Client: The target is a carrier domain-containing protein from Actinomycetes: MEDQVRAAWAEVLGHDDFDDDTPFVEAGGHSLKATQVLMRLRRQLGVRLPNRLFFDHPTVRELAVAVERVAATSPRL

The starting binder is: SEEIIEAVKEVIKKMIEHVGPALSAQLKSTLNEIEQNPDVLDSDEMIRAFLEFLKEALRYQGDSPALQALIQELQSIIDRVDAQ

Here is the predicted structure of the unmutated complex.
């Protein structure tokens, strides 16, 4: 899951100059880019991902754990 | 539509004045990107998803009357998008 989240961040941010513990805002993110990351992950995984996941888990590592939990318990889109 | 995008930008400008400094800075960056490239909001799905994200961001700021009014303004724009 971390590799998929990291790839979505790199695609949306346009660079990969961050690690898995870098907060999204520190990597150059903002609210519109956060929305784009969530939309990419929703499409790639075929699951509903609530917006609160990004607010509670603002790093690749934290978000990957949260996304994996939601994907394991949610119907496919 | 161009009218929807203008409404979104106007609500963001209001939000900047009512939220904490971290979210305010992020919203200024967001507004700048929309102004320089309006095509980032080129689909109803993207607009709806972004407005829902902003509503959630406001809920994390608190529950003052000003913040609730902004949440309702965002919802009003979502309703306009859904009515198209």
């Amino acid at each position: 899951m971390e590799d998929q989240v990291r790839a979505a961040w790199a695609e949306v941010l346009g660079h990969d100059d961050f690690d898995d513990d870098t907060p999204f805002v520190e990597a150059g993110g903002h609210s519109l880019k956060a929305t784009q990351v969530l939309m990419r992950l929703r499409r790639q995984l075929g699951v509903r991902l609530p917006n609160r996941l990004f607010f509670d888990h603002p790093t690749v590592r934290e978000l990957a754990v949260a996304v994996e939990r939601v994907a394991a318990t949610s119907p496919r889109l | 539509s161009e009218e929807i995008i203008e409404a979104v930008k106007e609500v963001i400008k209001k939000m900047i004045e009512h939220v904490g400094p971290a979210l305010s800075a992020q919203l200024k960056s967001t507004l700048n990107e929309i102004e320089q490239n309006p095509d980032v909001l080129d689909s109803d799905e993207m607009i709806r998803a972004f407005l829902e994200f902003l509503k959630e961001a406001l809920r994390y700021q608190g529950d003052s009357p000003a913040l609730q009014a902004l949440i309702q303004e965002l919802q009003s724009i979502i309703d306009r998008v859904d009515a198209q």

Consultant: All structures here, and all verdicts on binding, are computed rather than measured.

Client: E10K in the binder: keep or toss?

Consultant: Either; predicted binding is about the same. Neither side chain makes steady target contact from helix 1, which probably explains why reversing the charge matters little. E10 stays.

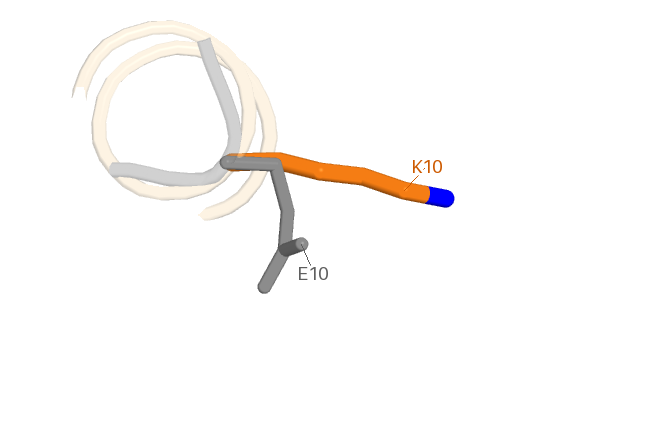
Binder E10K, with no target residue near enough to draw; close-ups show old side chains in gray, new ones in orange and target residues in blue. Here and below, any dashes link polar atoms that lie close in one sampled model; a bond that most other predictions lack is treated as absent in the text.

Client: Are L23R, F50W and E52D together bad news for binding?

Consultant: Yes, predicted binding worsens. In helix 3, W50 keeps phenylalanine's packing on target S31, L32 and T35 and adds a hydrogen bond to S31, while D52 still only grazes target N51. In helix 2, R23 loses a faint touch on target S31, and binder S29 leaves target H30. No single change can be blamed.

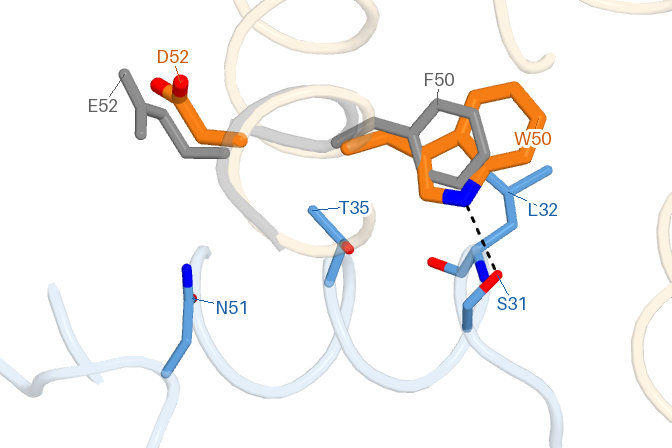
Binder F50W and E52D with target S31, L32, T35 and N51.

Client: Do V40I, E45K and E56N leave affinity intact?

Consultant: No, predicted affinity drops sharply, and no reliable bound arrangement emerges. Originally, loop residue V40 rests on target L32, E45 forms a salt bridge with target R43, and E56 lies against target N51 and F55. Lysine might repel R43, but that change is not isolated.

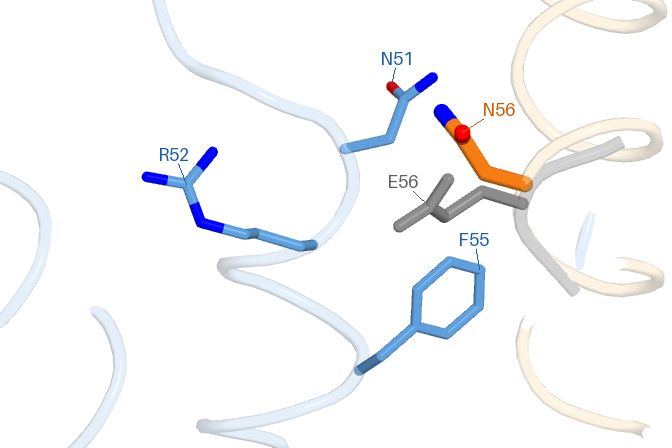
Binder E56N with target N51, R52 and F55.

Client: Suppose S29D, T30R and Y60S were present. Would this be a poorer binder?

Consultant: Yes, a far poorer one by prediction, with no trustworthy placement. The changes disturb both ends of the interface: S29 and T30 at target H30, and Y60 at target F55 and D56.

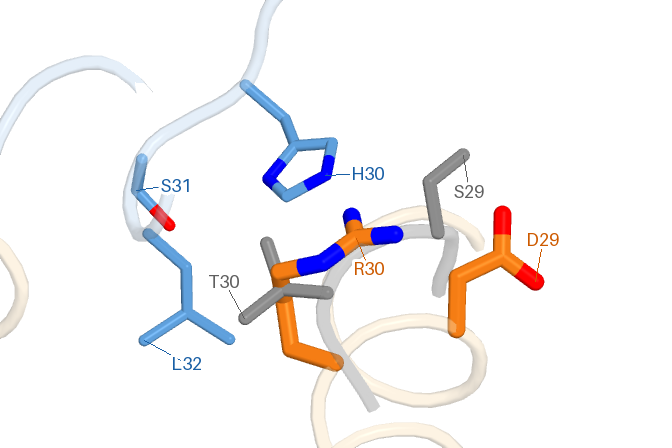
Binder T30R and S29D with target H30, S31 and L32.

Client: True or false: the Y60R variant binds less tightly than the running best.

Consultant: False; it is predicted to bind more tightly. In helix 3, arginine preserves tyrosine's packing on target F55 and replaces the hydrogen bond to target D56 with a salt bridge. A long chain with a positive tip seems to suit a ring beside an acid. Although binder E45 loses its bridge to target R43, and binder F50 its contact with target T35, this becomes the running best.

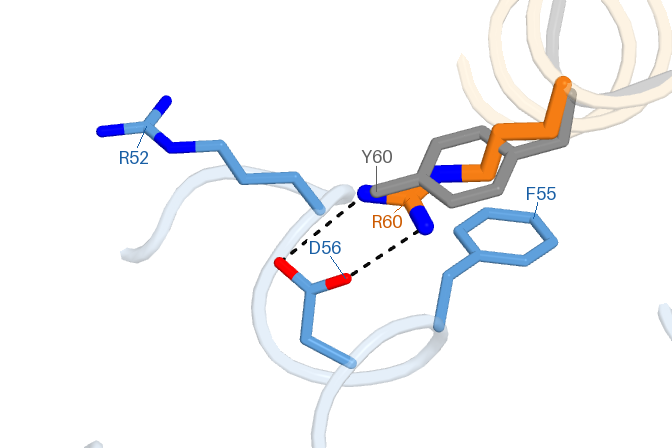
Binder Y60R with target R52, F55 and D56.

Client: Is binding lower or higher after A25K?

Consultant: Neither; the prediction is essentially unchanged. This helix 2 position has no steady target contact either way, though binder F50 regains target T35. A25 stays.

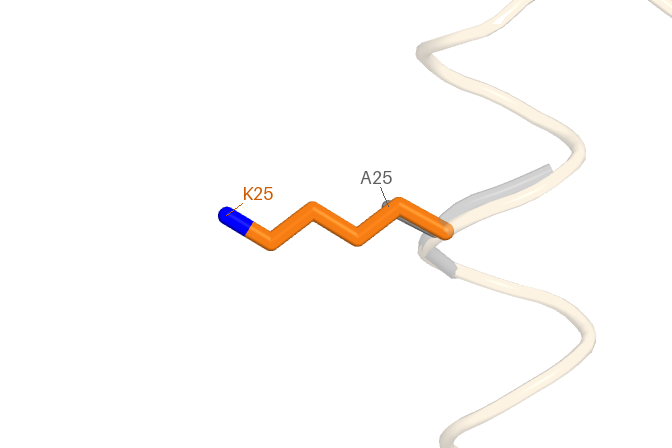
Binder A25K, with no target residue near enough to draw.

Client: L23F, E33Q and E56M: keep or toss?

Consultant: Toss; predicted binding falls steeply. F23 still only brushes target S31. Q33 keeps the hydrogen bond to target H30 but shifts its packing to L32. M56 meets target N51, R52 and F55, as glutamate does. The contacts explain little, though removing two negative charges may matter.

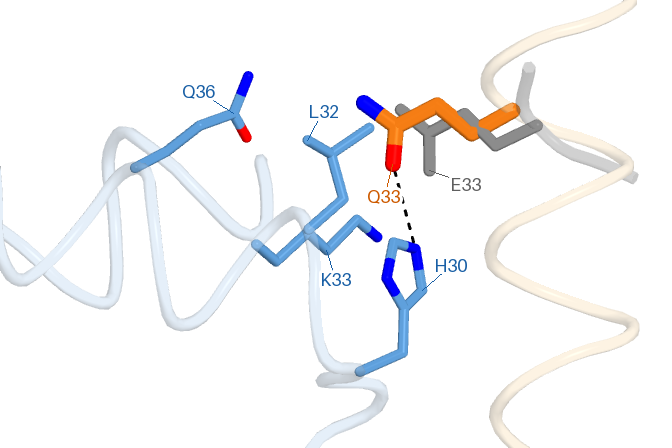
Binder E33Q with target H30, L32, K33 and Q36.

Client: Would T30N, L54M and E56D be bad news?

Consultant: Yes, binding is predicted to weaken. N30 keeps its hydrogen bond to target H30 and adds one to the L32 backbone. M54 loses a marginal contact with target S31, and binder D56 hydrogen-bonds to target N51 but leaves R52. The added bonds do not explain the decline.

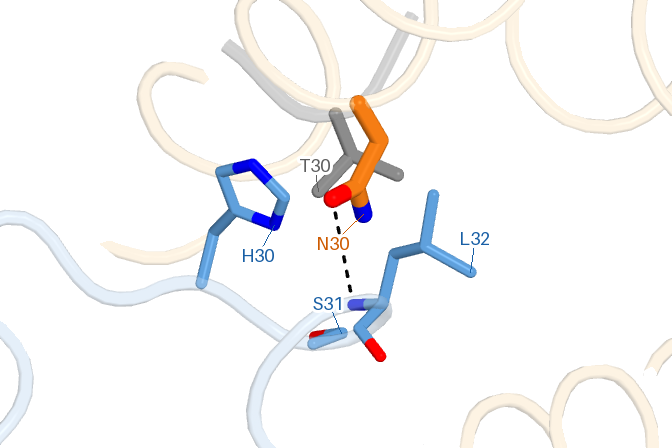
Binder T30N with target H30, S31 and L32.

Client: Does affinity survive S29Y, F50W and F53M intact?

Consultant: No, computed affinity drops greatly. Y29 still leans on target H30, and W50 gains a hydrogen bond to target S31 and contact with T35. M53, however, loses target S31 and L38, so poorer filling of the interface's center may contribute.

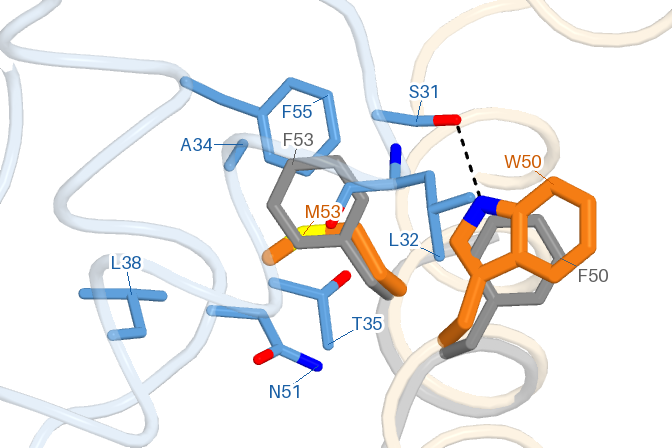
Binder F53M and F50W with target S31, L32, A34, T35, L38, N51 and F55.

Client: Suppose R60N were present. Would the binder be poorer?

Consultant: Yes, much poorer in the prediction. Short, neutral asparagine hardly reaches target F55 and loses the salt bridge to target D56. Bridges from binder E45 and E56 to target R43 and R52 do not compensate, suggesting that position 60 needs reach and benefits from positive charge.

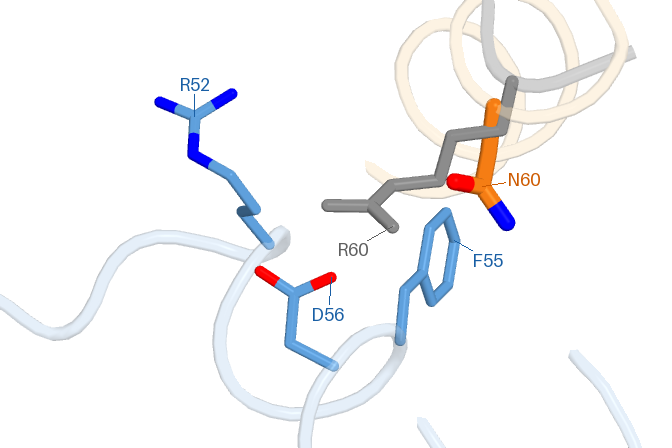
Binder R60N with target R52, F55 and D56.

Client: True or false: F53M alone binds less tightly than the running best.

Consultant: True, as predicted. Methionine retains target A34, L38, N51 and F55 but loses S31. A flat, rigid ring probably fills this largely nonpolar site better than a flexible chain. The loss is smaller than with S29Y and F50W included, so that pair appears to add a cost.

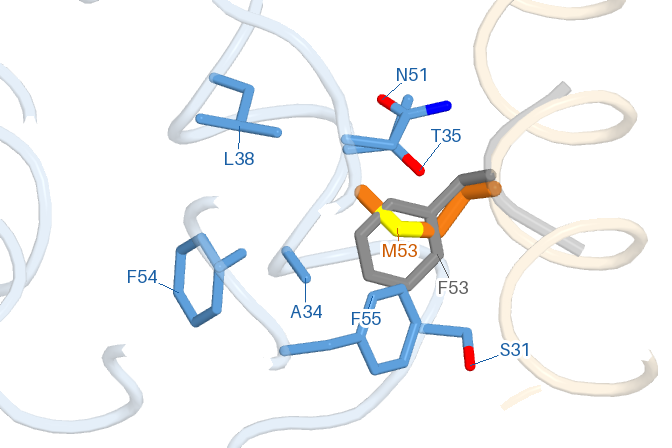
Binder F53M with target S31, A34, T35, L38, N51, F54 and F55.

Client: Is binding lower or higher after L23K, A49V and F50V?

Consultant: Far lower by prediction, with no dependable complex. In the running best, L23 skims target S31, A49 sits against target M39, and F50 covers target S31 and L32. Valine might crowd position 49 and leave a gap at 50, but the effects cannot be separated.

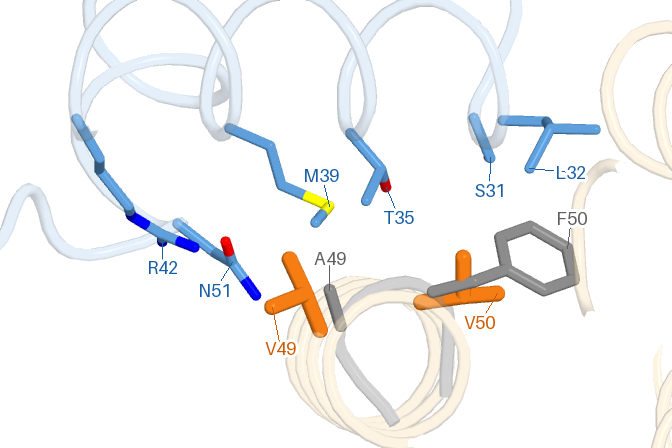
Binder A49V and F50V with target S31, L32, T35, M39, R42 and N51.

Client: Keep or toss E33L, A49Y and F53W?

Consultant: Toss; modelled binding is much worse. L33 gives up the hydrogen bond to target H30 and rests on L32. Y49 spreads beyond target M39 to T35, L38 and R42, while W53 trades target L38 for F54. Binder S29 and E56 also lose target H30 and N51, respectively. The larger rings may shift the fit.

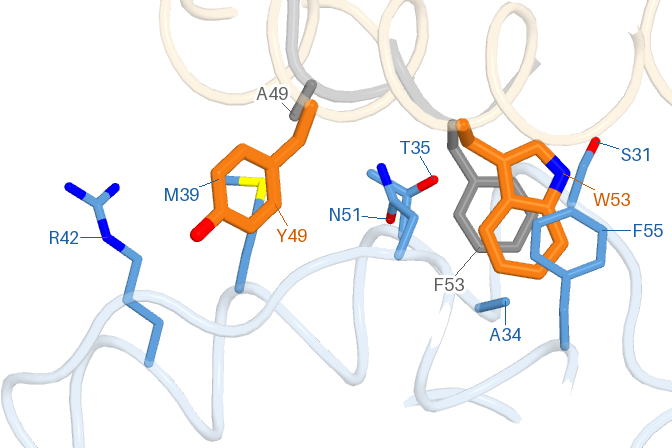
Binder F53W and A49Y with target S31, A34, T35, M39, R42, N51 and F55.

Client: Are L23F, Q26N and A57Y bad news?

Consultant: Yes, expected binding declines. In helix 2, N26 preserves glutamine's hydrogen bonds to target S31 but no longer reaches V25. F23 makes no steady contact, and Y57 meets target F55 just as alanine does. Shortening position 26 is one possible cause.

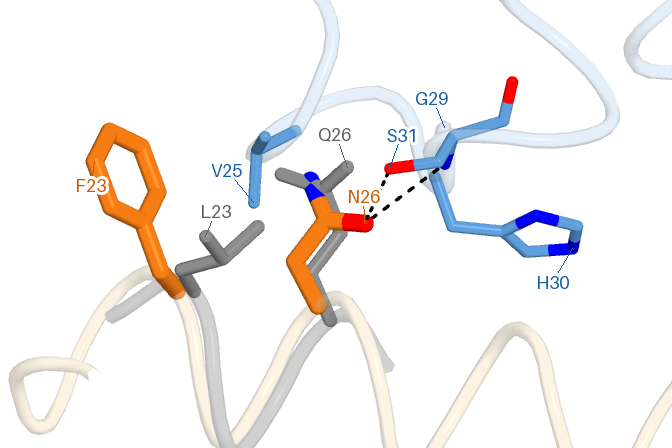
Binder Q26N and L23F with target V25, G29, H30 and S31.

Client: Does T30H leave affinity intact?

Consultant: No, predicted affinity plunges. Threonine hydrogen-bonds to target H30. Histidine loses that bond, instead pressing against target H30, S31 and L32 and bonding to the S31 backbone. Binder S29 also loses target H30, suggesting the ring is too bulky here.

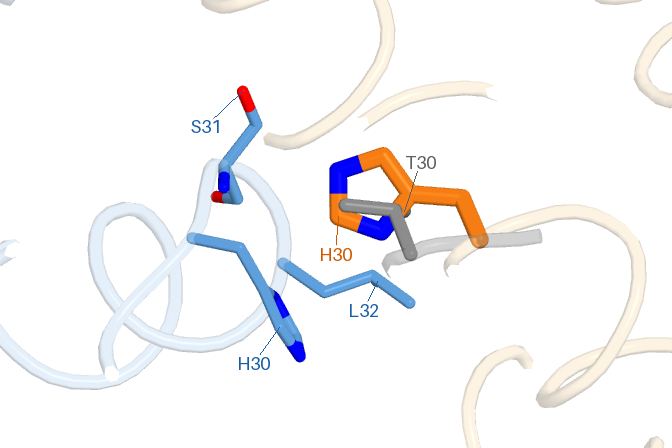
Binder T30H with target H30, S31 and L32.

Client: With E56L, would this become a poorer binder?

Consultant: Yes, a far poorer one is predicted. Leucine touches the same target residues, N51, R52 and F55, so the contacts alone do not explain it. An acid probably suits polar N51 and positive R52 better, consistent with the losses in variants carrying neutral asparagine or methionine here.

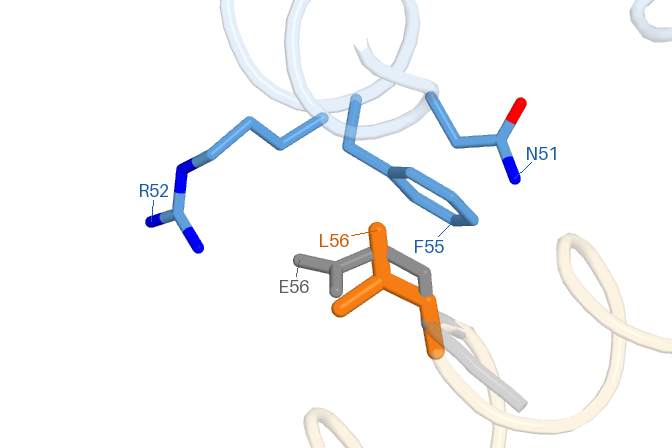
Binder E56L with target N51, R52 and F55.

Client: True or false: Q26L, L41E and F50Y together bind less tightly than the running best.

Consultant: True, and by a wide predicted margin. L26 still contacts target V25 and H30 but cannot hydrogen-bond to S31, though Y50 now does. In the binder's loop, E41 and neighboring V40 both lose target L32. Either loss could contribute.

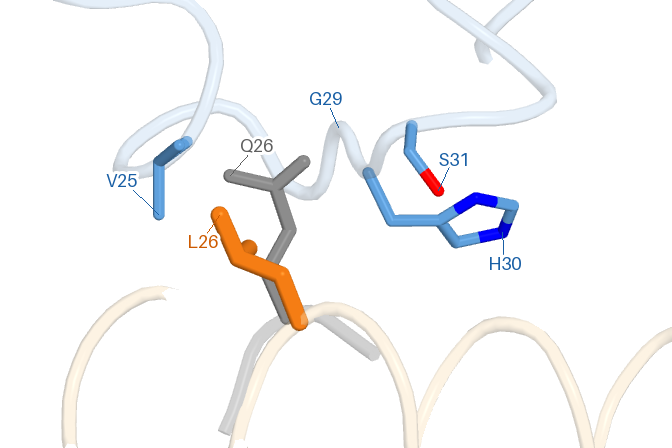
Binder Q26L with target V25, G29, H30 and S31.

Client: Is binding lower or higher after T30S, E33S and E56D?

Consultant: Higher, by prediction. S30 keeps the hydrogen bond to target H30 and adds bonds to the backbone of target S31 and L32, perhaps because serine can sit closer. S33 loses its bond to target H30. Binder D56 stays acidic and hydrogen-bonds to target N51 while leaving R52. E56D also appeared in a weaker variant, so credit belongs to the set, which is carried forward.

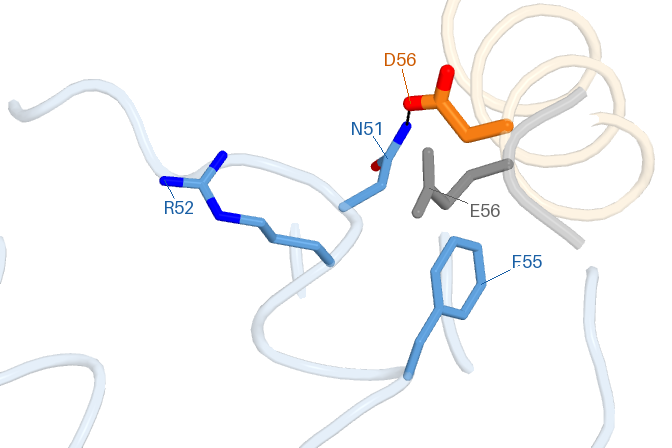
Binder E56D with target N51, R52 and F55.

Client: Which design is best overall?

Consultant: The one carrying T30S, E33S, E56D and Y60R, predicted to bind far better than the start, with a confidently modelled interface: SEEIIEAVKEVIKKMIEHVGPALSAQLKSSLNSIEQNPDVLDSDEMIRAFLEFLKDALRRQGDSPALQALIQELQSIIDRVDAQ

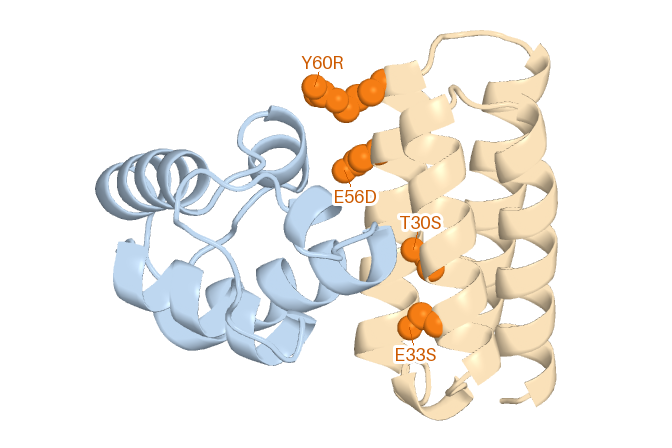
The final complex, target pale blue and binder pale orange, with changed side chains as orange spheres.

Client: What does this target want from a binder?

Consultant: The predictions favor a nonpolar center with polar edges. Binder F53 spans target A34, L38 and F55, supported by F50 on target L32 and T35. Binder V40, M46, A49 and A57 complete the packing, though none was changed alone.

At one edge, they favor a small hydroxyl side chain at binder position 30, with Q26 hydrogen-bonding to target S31. At the other, they favor an acid at binder position 56, near target N51 and R52, and arginine at 60 reaching target F55 and D56. Binder E45 pairs with target R43, although that bridge comes and goes.

The clearest things to avoid in the binder are bulk at 30, methionine at 53, a nonpolar residue at 56 and a short, neutral one at 60. Extra contacts alone do not ensure better predicted binding.